Q: What chemical problem does this site on the anti-sigma factor ChrR from Mesorhizobium pose?

A: Its strands and loops mix nonpolar side chains with both acidic and basic ones, so a binder has to cover greasy surface without leaving buried charges unpaired. The binder here is a nanobody. All structures and binding outcomes that follow are computed, not measured.

Q: These are the starting sequences.

Target: MWKGQVVTTQALTNRLERGSRFIDLNSVEWTQAEPGVYMKAIYKDEASGESTILMKLDPGTRSAMHSHDQLEEVLVLEGSFSDRDNTYTAGQYCIRAVGAEHETFSEHGGIVLLIYRK

Nanobody, the initial working design: EVQLQESGGGLVQAGGSLRLSCAASGSISSSDRIGWYRQAPGKQREVVAVIRPDGSTAYVDSVKGRFTISRDNAKNTVYLQMNSLKPEDTAVYYCNVLDYWTGEPGEWGKGTLVTVSS

Co-folded model of the target and the binder:
Amino acid sequence: MWKGQVVTTQALTNRLERGSRFIDLNSVEWTQAEPGVYMKAIYKDEASGESTILMKLDPGTRSAMHSHDQLEEVLVLEGSFSDRDNTYTAGQYCIRAVGAEHETFSEHGGIVLLIYRK
Amino acid sequence: EVQLQESGGGLVQAGGSLRLSCAASGSISSSDRIGWYRQAPGKQREVVAVIRPDGSTAYVDSVKGRFTISRDNAKNTVYLQMNSLKPEDTAVYYCNVLDYWTGEPGEWGKGTLVTVSS
Repeated sequence: MWKGQVVTTQALTNRLERGSRFIDLNSVEWTQAEPGVYMKAIYKDEASGESTILMKLDPGTRSAMHSHDQLEEVLVLEGSFSDRDNTYTAGQYCIRAVGAEHETFSEHGGIVLLIYRK
Repeated sequence: EVQLQESGGGLVQAGGSLRLSCAASGSISSSDRIGWYRQAPGKQREVVAVIRPDGSTAYVDSVKGRFTISRDNAKNTVYLQMNSLKPEDTAVYYCNVLDYWTGEPGEWGKGTLVTVSS
């Protein structure tokens, strides 16, 4: 925990123009987005469309993600995730170009940090 | 703001079918998902099915092969076709719009009661 700062559980809903925002993600509740798919919002800027999200998949879950008009960055925090070509485990990172289509599968479940950029 | 109204619930014998409707008033974002949810007596509300903007779908395992979510854009309506109904499908059914990025639902309606007798 950073000294001298109030740690919050609320997502940043606009691009941060000044200062720092400190968020305790362990205290943020998961929201179920789809069967076996859970998310925590961290950052979203409506004007640019940029966002940062934690995503959790239950064991045996497929996330039939379609292509985005944004660059996608993925850090695996826990467990493992597979696409057509690769399996990624904790500490590994994937960057996906705009328009890359894929399905993501997690046989044993996992948690990823997702970052969407323009 | 979009408002959603559920209809089509009722009493049906096990093995029977029902079709639920979710009529929207107002605009649904082209990026948002629409989900069907249910809440059985004494249980938490759970997601049943989701339809994404591209028409792809996801289902909780207990309804796969029996339930079909679909959309009629001309009528601004989402359907849940429920076949081979079981007593454990008894619940109040709700529809909602899901934020594309966070999976957070909008305001809940009154729902429509489905009762499946044995």

Numbering is sequential along each chain, and residues are the binder's unless marked as the target's. Arg33 in CDR1 forms a salt bridge with target Glu34, and Tyr100 in CDR3 hydrogen-bonds to target His66. What do R33N and Y100F do together?

A: They are expected to hurt. The mutant has no reliable placement on the target. A charge and a hydroxyl disappear together, so either could be responsible.

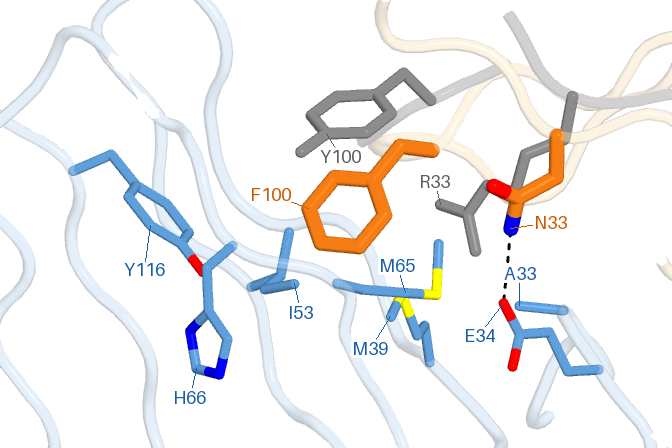
R33N and Y100F near target Glu34 and His66, with old side chains gray, new ones orange and target residues blue. Here and below, any dashes link polar atoms that lie close in one sampled model; some don't hold up in repeat predictions, and the text doesn't count them.

Q: Asp54 in CDR2 has no lasting target contact. What about D54L?

A: This is a poorer predicted binder, with no clear binding mode. The contacts do not explain why.

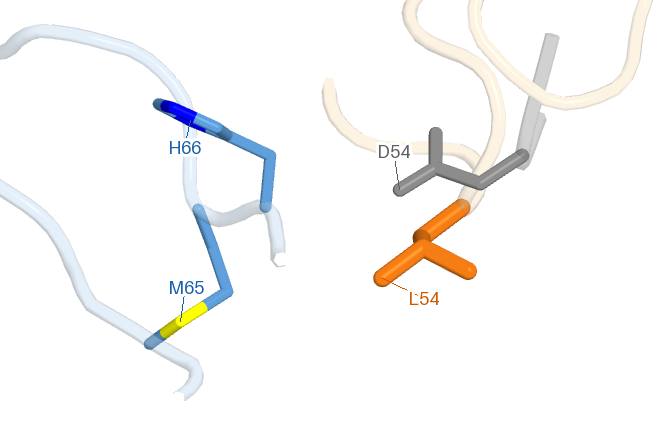
D54L with target Met65 and His66.

Q: And A58Y, where the CDR2 alanine rests against target Pro35?

A: Predicted affinity decreases, and the docking becomes uncertain. There may be too little room for a ring.

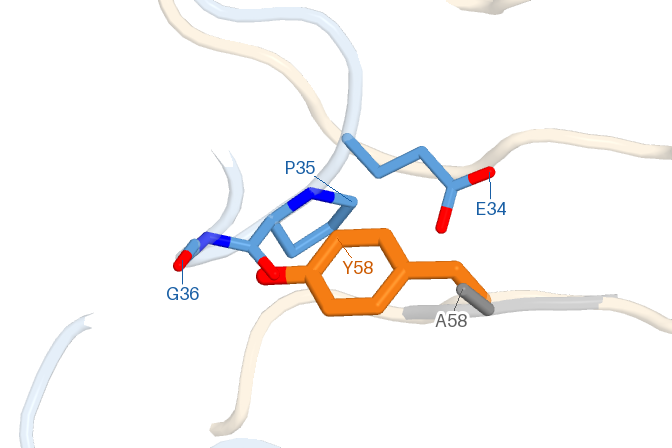
A58Y laid onto the earlier pose, with target Glu34, Pro35 and Gly36.

Q: How does R33K fare at the salt bridge to target Glu34?

A: Predicted binding is essentially unchanged. Lysine keeps the bridge and lies along the glutamate, apparently an adequate substitute. Arg33 stays.

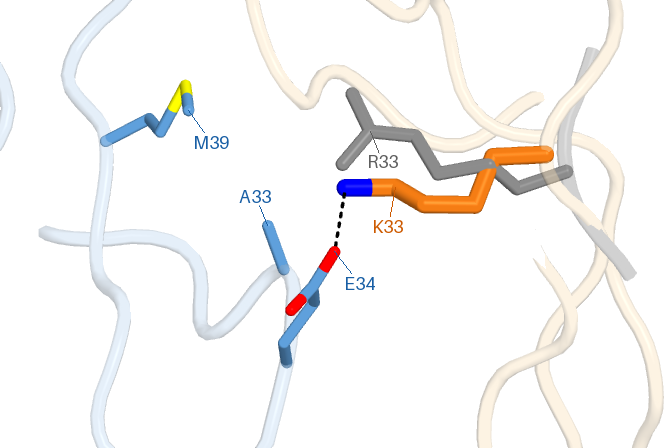
R33K with target Ala33, Glu34 and Met39.

Q: Arg52 in CDR2 also pairs with target Glu34, and touches target Ala64. What follows from R52E?

A: It is predicted to impair binding. No convincing complex emerges, plausibly because an acid now faces an acid.

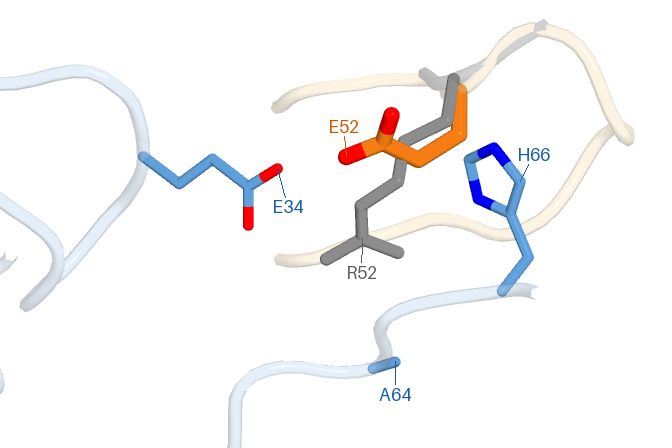
R52E laid onto the earlier pose, with target Glu34, Ala64 and His66.

Q: Val50 in CDR2 sits against target Glu34. What does V50G do?

A: It is predicted to weaken binding, leaving the pose unresolved. Glycine probably leaves a gap and loosens the strand.

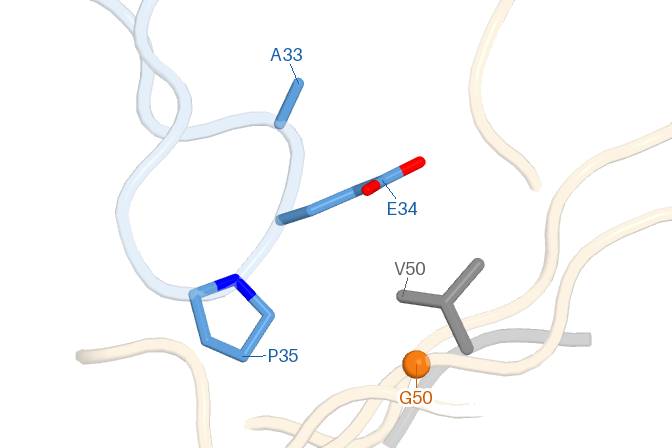
V50G with target Ala33, Glu34 and Pro35.

Q: In CDR3, Trp101 touches target Lys44, Gln70 and Tyr116, and Thr102 touches target Ala41. What about W101L with T102N?

A: Predicted affinity holds about level. Leu101 meets target Tyr116 and Asn102 meets target Lys44, whose salt bridge with Asp99 is lost. The large ring seems dispensable, but neither mutation is kept.

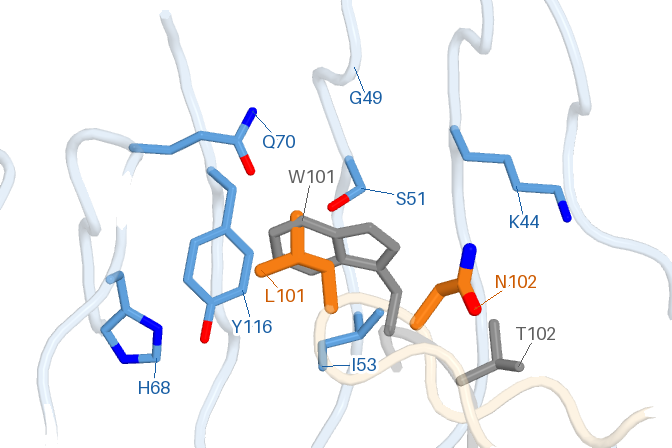
W101L and T102N with target Lys44, Gln70 and Tyr116.

Q: What if R52Y replaces the arginine paired with target Glu34?

A: The mutant is a poorer predicted binder and finds no settled position. Tyrosine can donate a hydrogen bond but lacks the positive charge, which likely matters here.

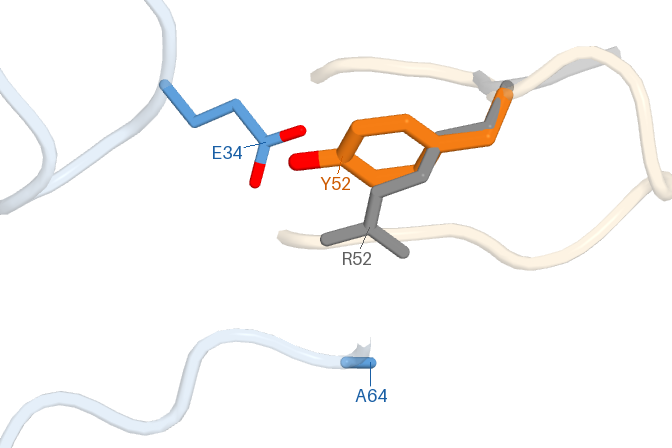
R52Y laid onto the earlier pose, with target Glu34 and Ala64.

Q: Glu104 in CDR3 only grazes target Thr31. What comes of E104W?

A: Predicted affinity increases. Trp104 spreads across target Ala11, Thr13, Ala41 and Lys44, probably burying surface that glutamate left exposed. Framework Val47 gains a backbone hydrogen bond to target Gln32, while Trp101 leaves target Tyr116. This becomes the working design.

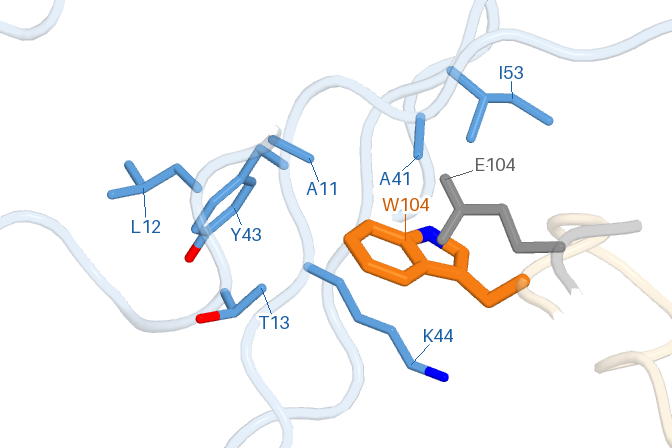
E104W, the old binder laid onto the new pose, with target Ala11, Thr13, Ala41 and Lys44.

Q: Arg33 pairs with target Glu34, and Asp99 in CDR3 with target Lys44. What about R33M with D99E?

A: They make little predicted difference and are not kept. Glu99 preserves its salt bridge, while Met33 trades its own for contact with target Ala33. The charge at 33 may be optional, unless the mutations offset each other.

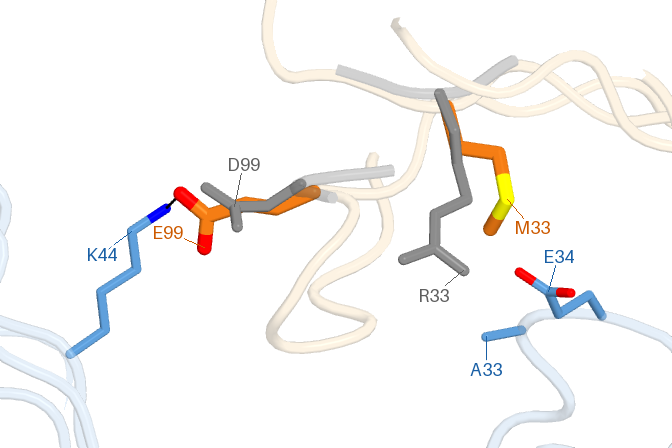
R33M and D99E with target Ala33, Glu34 and Lys44.

Q: Val50 still touches target Glu34, and Thr102 now touches target Ile53. How do V50K and T102L fare?

A: They are expected to hurt badly, and no dependable pose remains. Lysine may crowd a tight spot despite the nearby acid, but leucine could also be at fault.

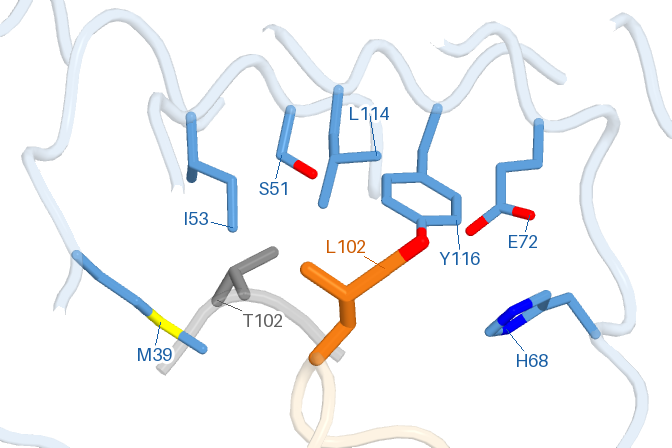
T102L with target Ser51, Ile53 and Tyr116.

Q: In CDR3, Leu98 contacts target Ala33 and Gly103 just brushes target Met39. What about L98M with G103F?

A: The pair is predicted to strengthen binding. Met98 keeps the leucine's contact, and Phe103 nestles among target Ala33, Val37, Met39 and Met55. Framework Tyr37 gains a hydrogen bond to the backbone of target Ala33, Ala58 meets target Pro35, and Thr102 reaches target Tyr116. Filling that nonpolar patch is a likely reason, though neither mutation is tested alone. Both join the working design.

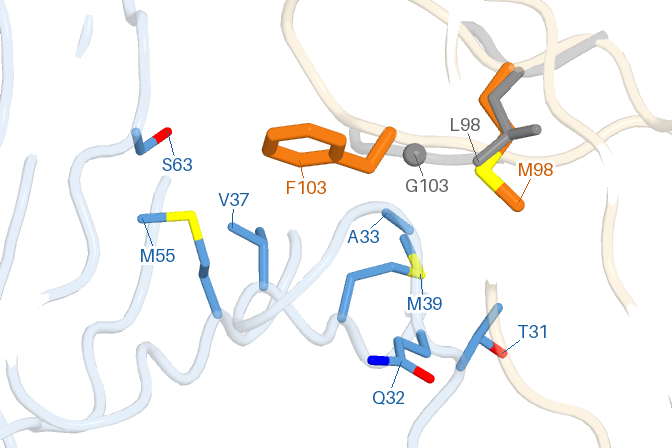
L98M and G103F with target Ala33, Val37, Met39 and Met55.

Q: Trp101 now lies along target His66, Ser67 and His68, and Thr102 against target Tyr116. What do W101I and T102D do?

A: They are predicted to improve binding, and both carry forward. Ile101 contacts target His68 and Tyr116. Asp102 also touches that tyrosine, forms a salt bridge with target Lys44 and hydrogen-bonds to target Ser51. These polar partners may explain the gain, though isoleucine could share the credit.

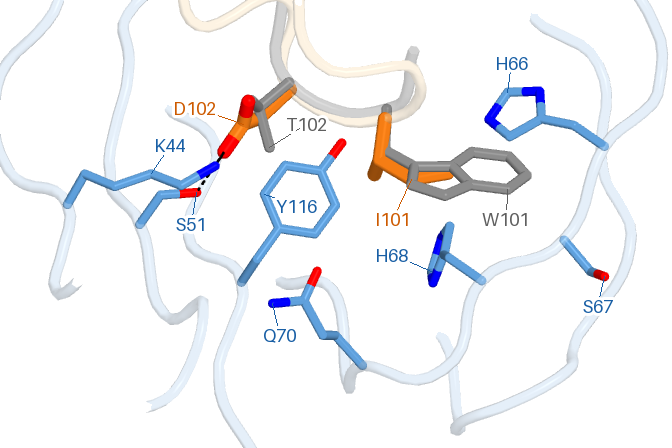
W101I and T102D with target Lys44, Ser51, His68 and Tyr116.

Q: Neither Pro53 nor Asp54 in CDR2 holds a target contact. What about P53V with D54N?

A: Predicted affinity decreases. The new residues make no stable contact either, so any cause is presumably indirect, perhaps a change in loop shape.

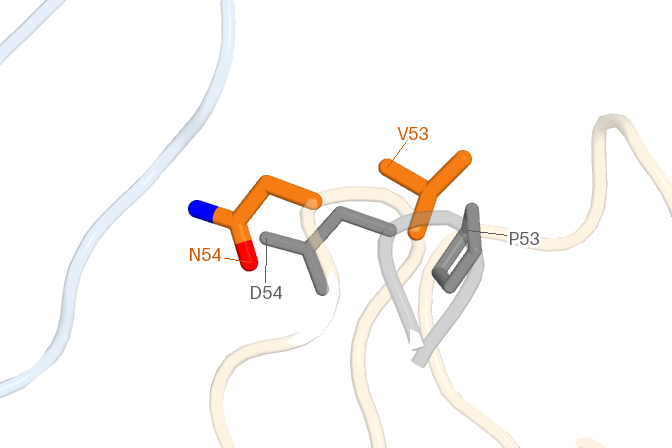
P53V and D54N, with no target residue near enough to draw.

Q: And S29N, at a CDR1 serine that stays clear of the target?

A: It is expected to neither help nor hurt. Asparagine also stays clear, and is not kept.

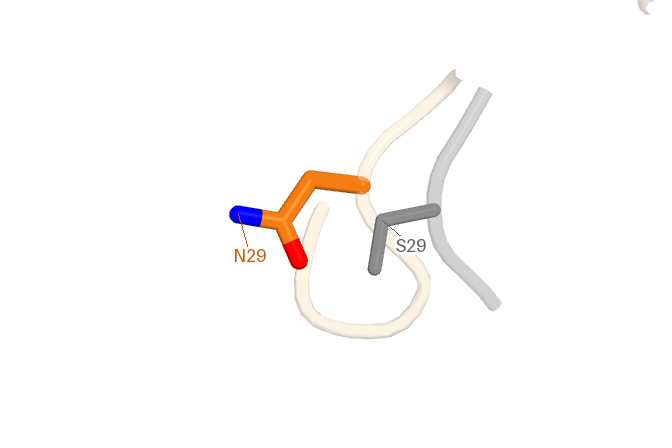
S29N, with no target residue within drawing range.

Q: Ser31 in CDR1, like Asp54, lacks a regular partner. What about S31K with D54N?

A: Predicted binding stays about the same, so both are set aside. Lys31 only skims target Asp69, and Asn54 remains unengaged. This hints that P53V caused the earlier loss.

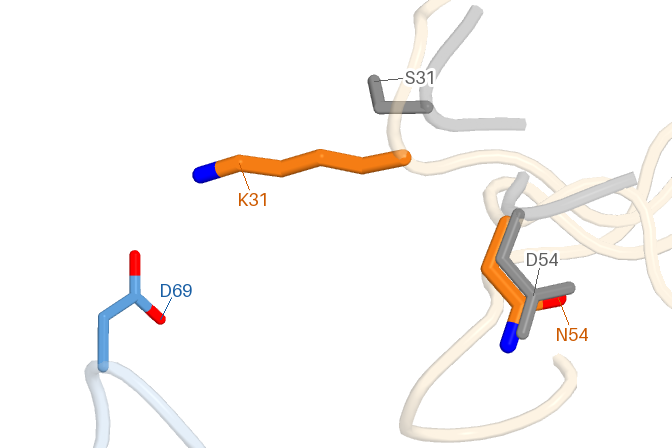
S31K and D54N with target Asp69.

Q: Arg52 bridges to target Glu34, and Asp102 engages target Lys44, Ser51 and Tyr116. How do R52H and D102E fare?

A: This is a much poorer predicted binder. His52 touches and hydrogen-bonds to the glutamate, without a salt bridge. Glu102 keeps the aspartate's partners, but Asp99 loses its bridge to target Lys44. Losing charge at 52 fits the other mutants there, though the longer acid may contribute.

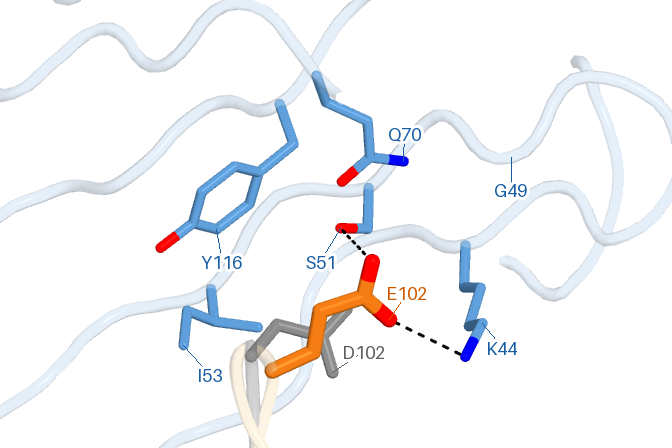
D102E with target Lys44, Ser51 and Tyr116.

Q: Asp102 has those same partners, and Phe103 covers the patch around target Met39. What about D102N with F103K?

A: Predicted affinity decreases sharply, and the binder shifts. Asn102 has only a backbone hydrogen bond to target Lys44, and Lys103 finds no firm contact. Tyr37 gains a hydrogen bond to the backbone of target Gln32, but Asp99 loses its bridge, Trp104 leaves target Ala11 and Arg33 no longer lies along target Glu34. A charge probably suits the greasy patch poorly, and removing the acid may compound that.

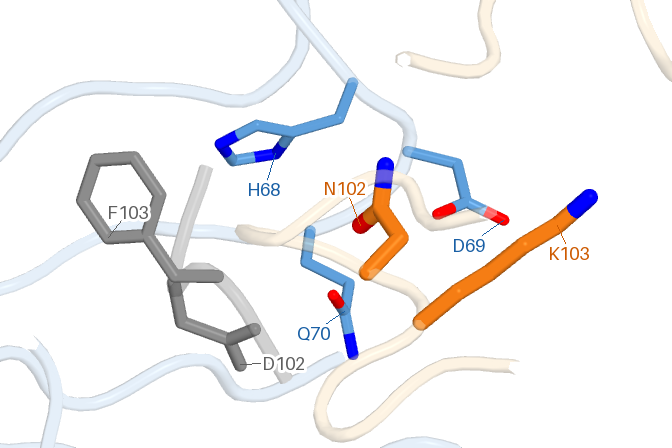
D102N and F103K, the old binder laid onto the new pose, with target His68, Asp69 and Gln70.

Q: Arg33 and Val50 both meet target Glu34. What do R33Y and V50N do?

A: They are predicted to weaken binding. Tyr33 touches the glutamate without a salt bridge, Asn50 only grazes target Ala33, Glu34 and Pro35, and Asp102 gains contact with target Ile53. Since methionine was tolerated at 33, looser packing at 50 is a plausible cause, but it is not isolated.

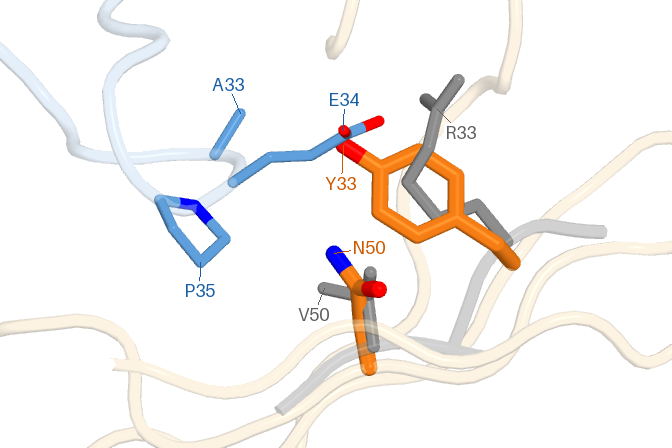
R33Y and V50N with target Ala33, Glu34 and Pro35.

Q: Which design is best overall?

A: The one carrying L98M, W101I, T102D, G103F and E104W, all in CDR3. It is a far better predicted binder than the start, with a moderately confident modelled interface.

Final sequence: EVQLQESGGGLVQAGGSLRLSCAASGSISSSDRIGWYRQAPGKQREVVAVIRPDGSTAYVDSVKGRFTISRDNAKNTVYLQMNSLKPEDTAVYYCNVMDYIDFWPGEWGKGTLVTVSS

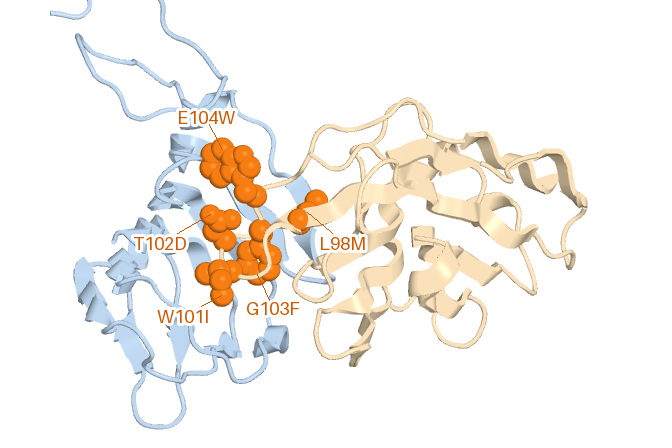
The final complex, target pale blue and binder pale orange, with side chains that differ from the start as orange spheres.

Q: What does this target want from a binder?

A: The predictions favor large aromatics in CDR3: Trp104 over target Ala11, Ala41, Tyr43, Lys44 and Ile53, and Phe103 among target Ala33, Val37, Met39 and Met55. Beside them, they favor acids at 99 and 102 facing target Lys44, and an aliphatic residue at 101 against target Tyr116. Around target Glu34 and Pro35, they favor Arg52, compact Val50 and small Ala58, with a long, flexible side chain at 33.

They disfavor losing the charge at 52, bulk at 58, and glycine or leucine at 50 and 54 respectively. On the weaker evidence of paired mutations, they also argue against polar residues at 50, lysine at 103 and replacing Pro53.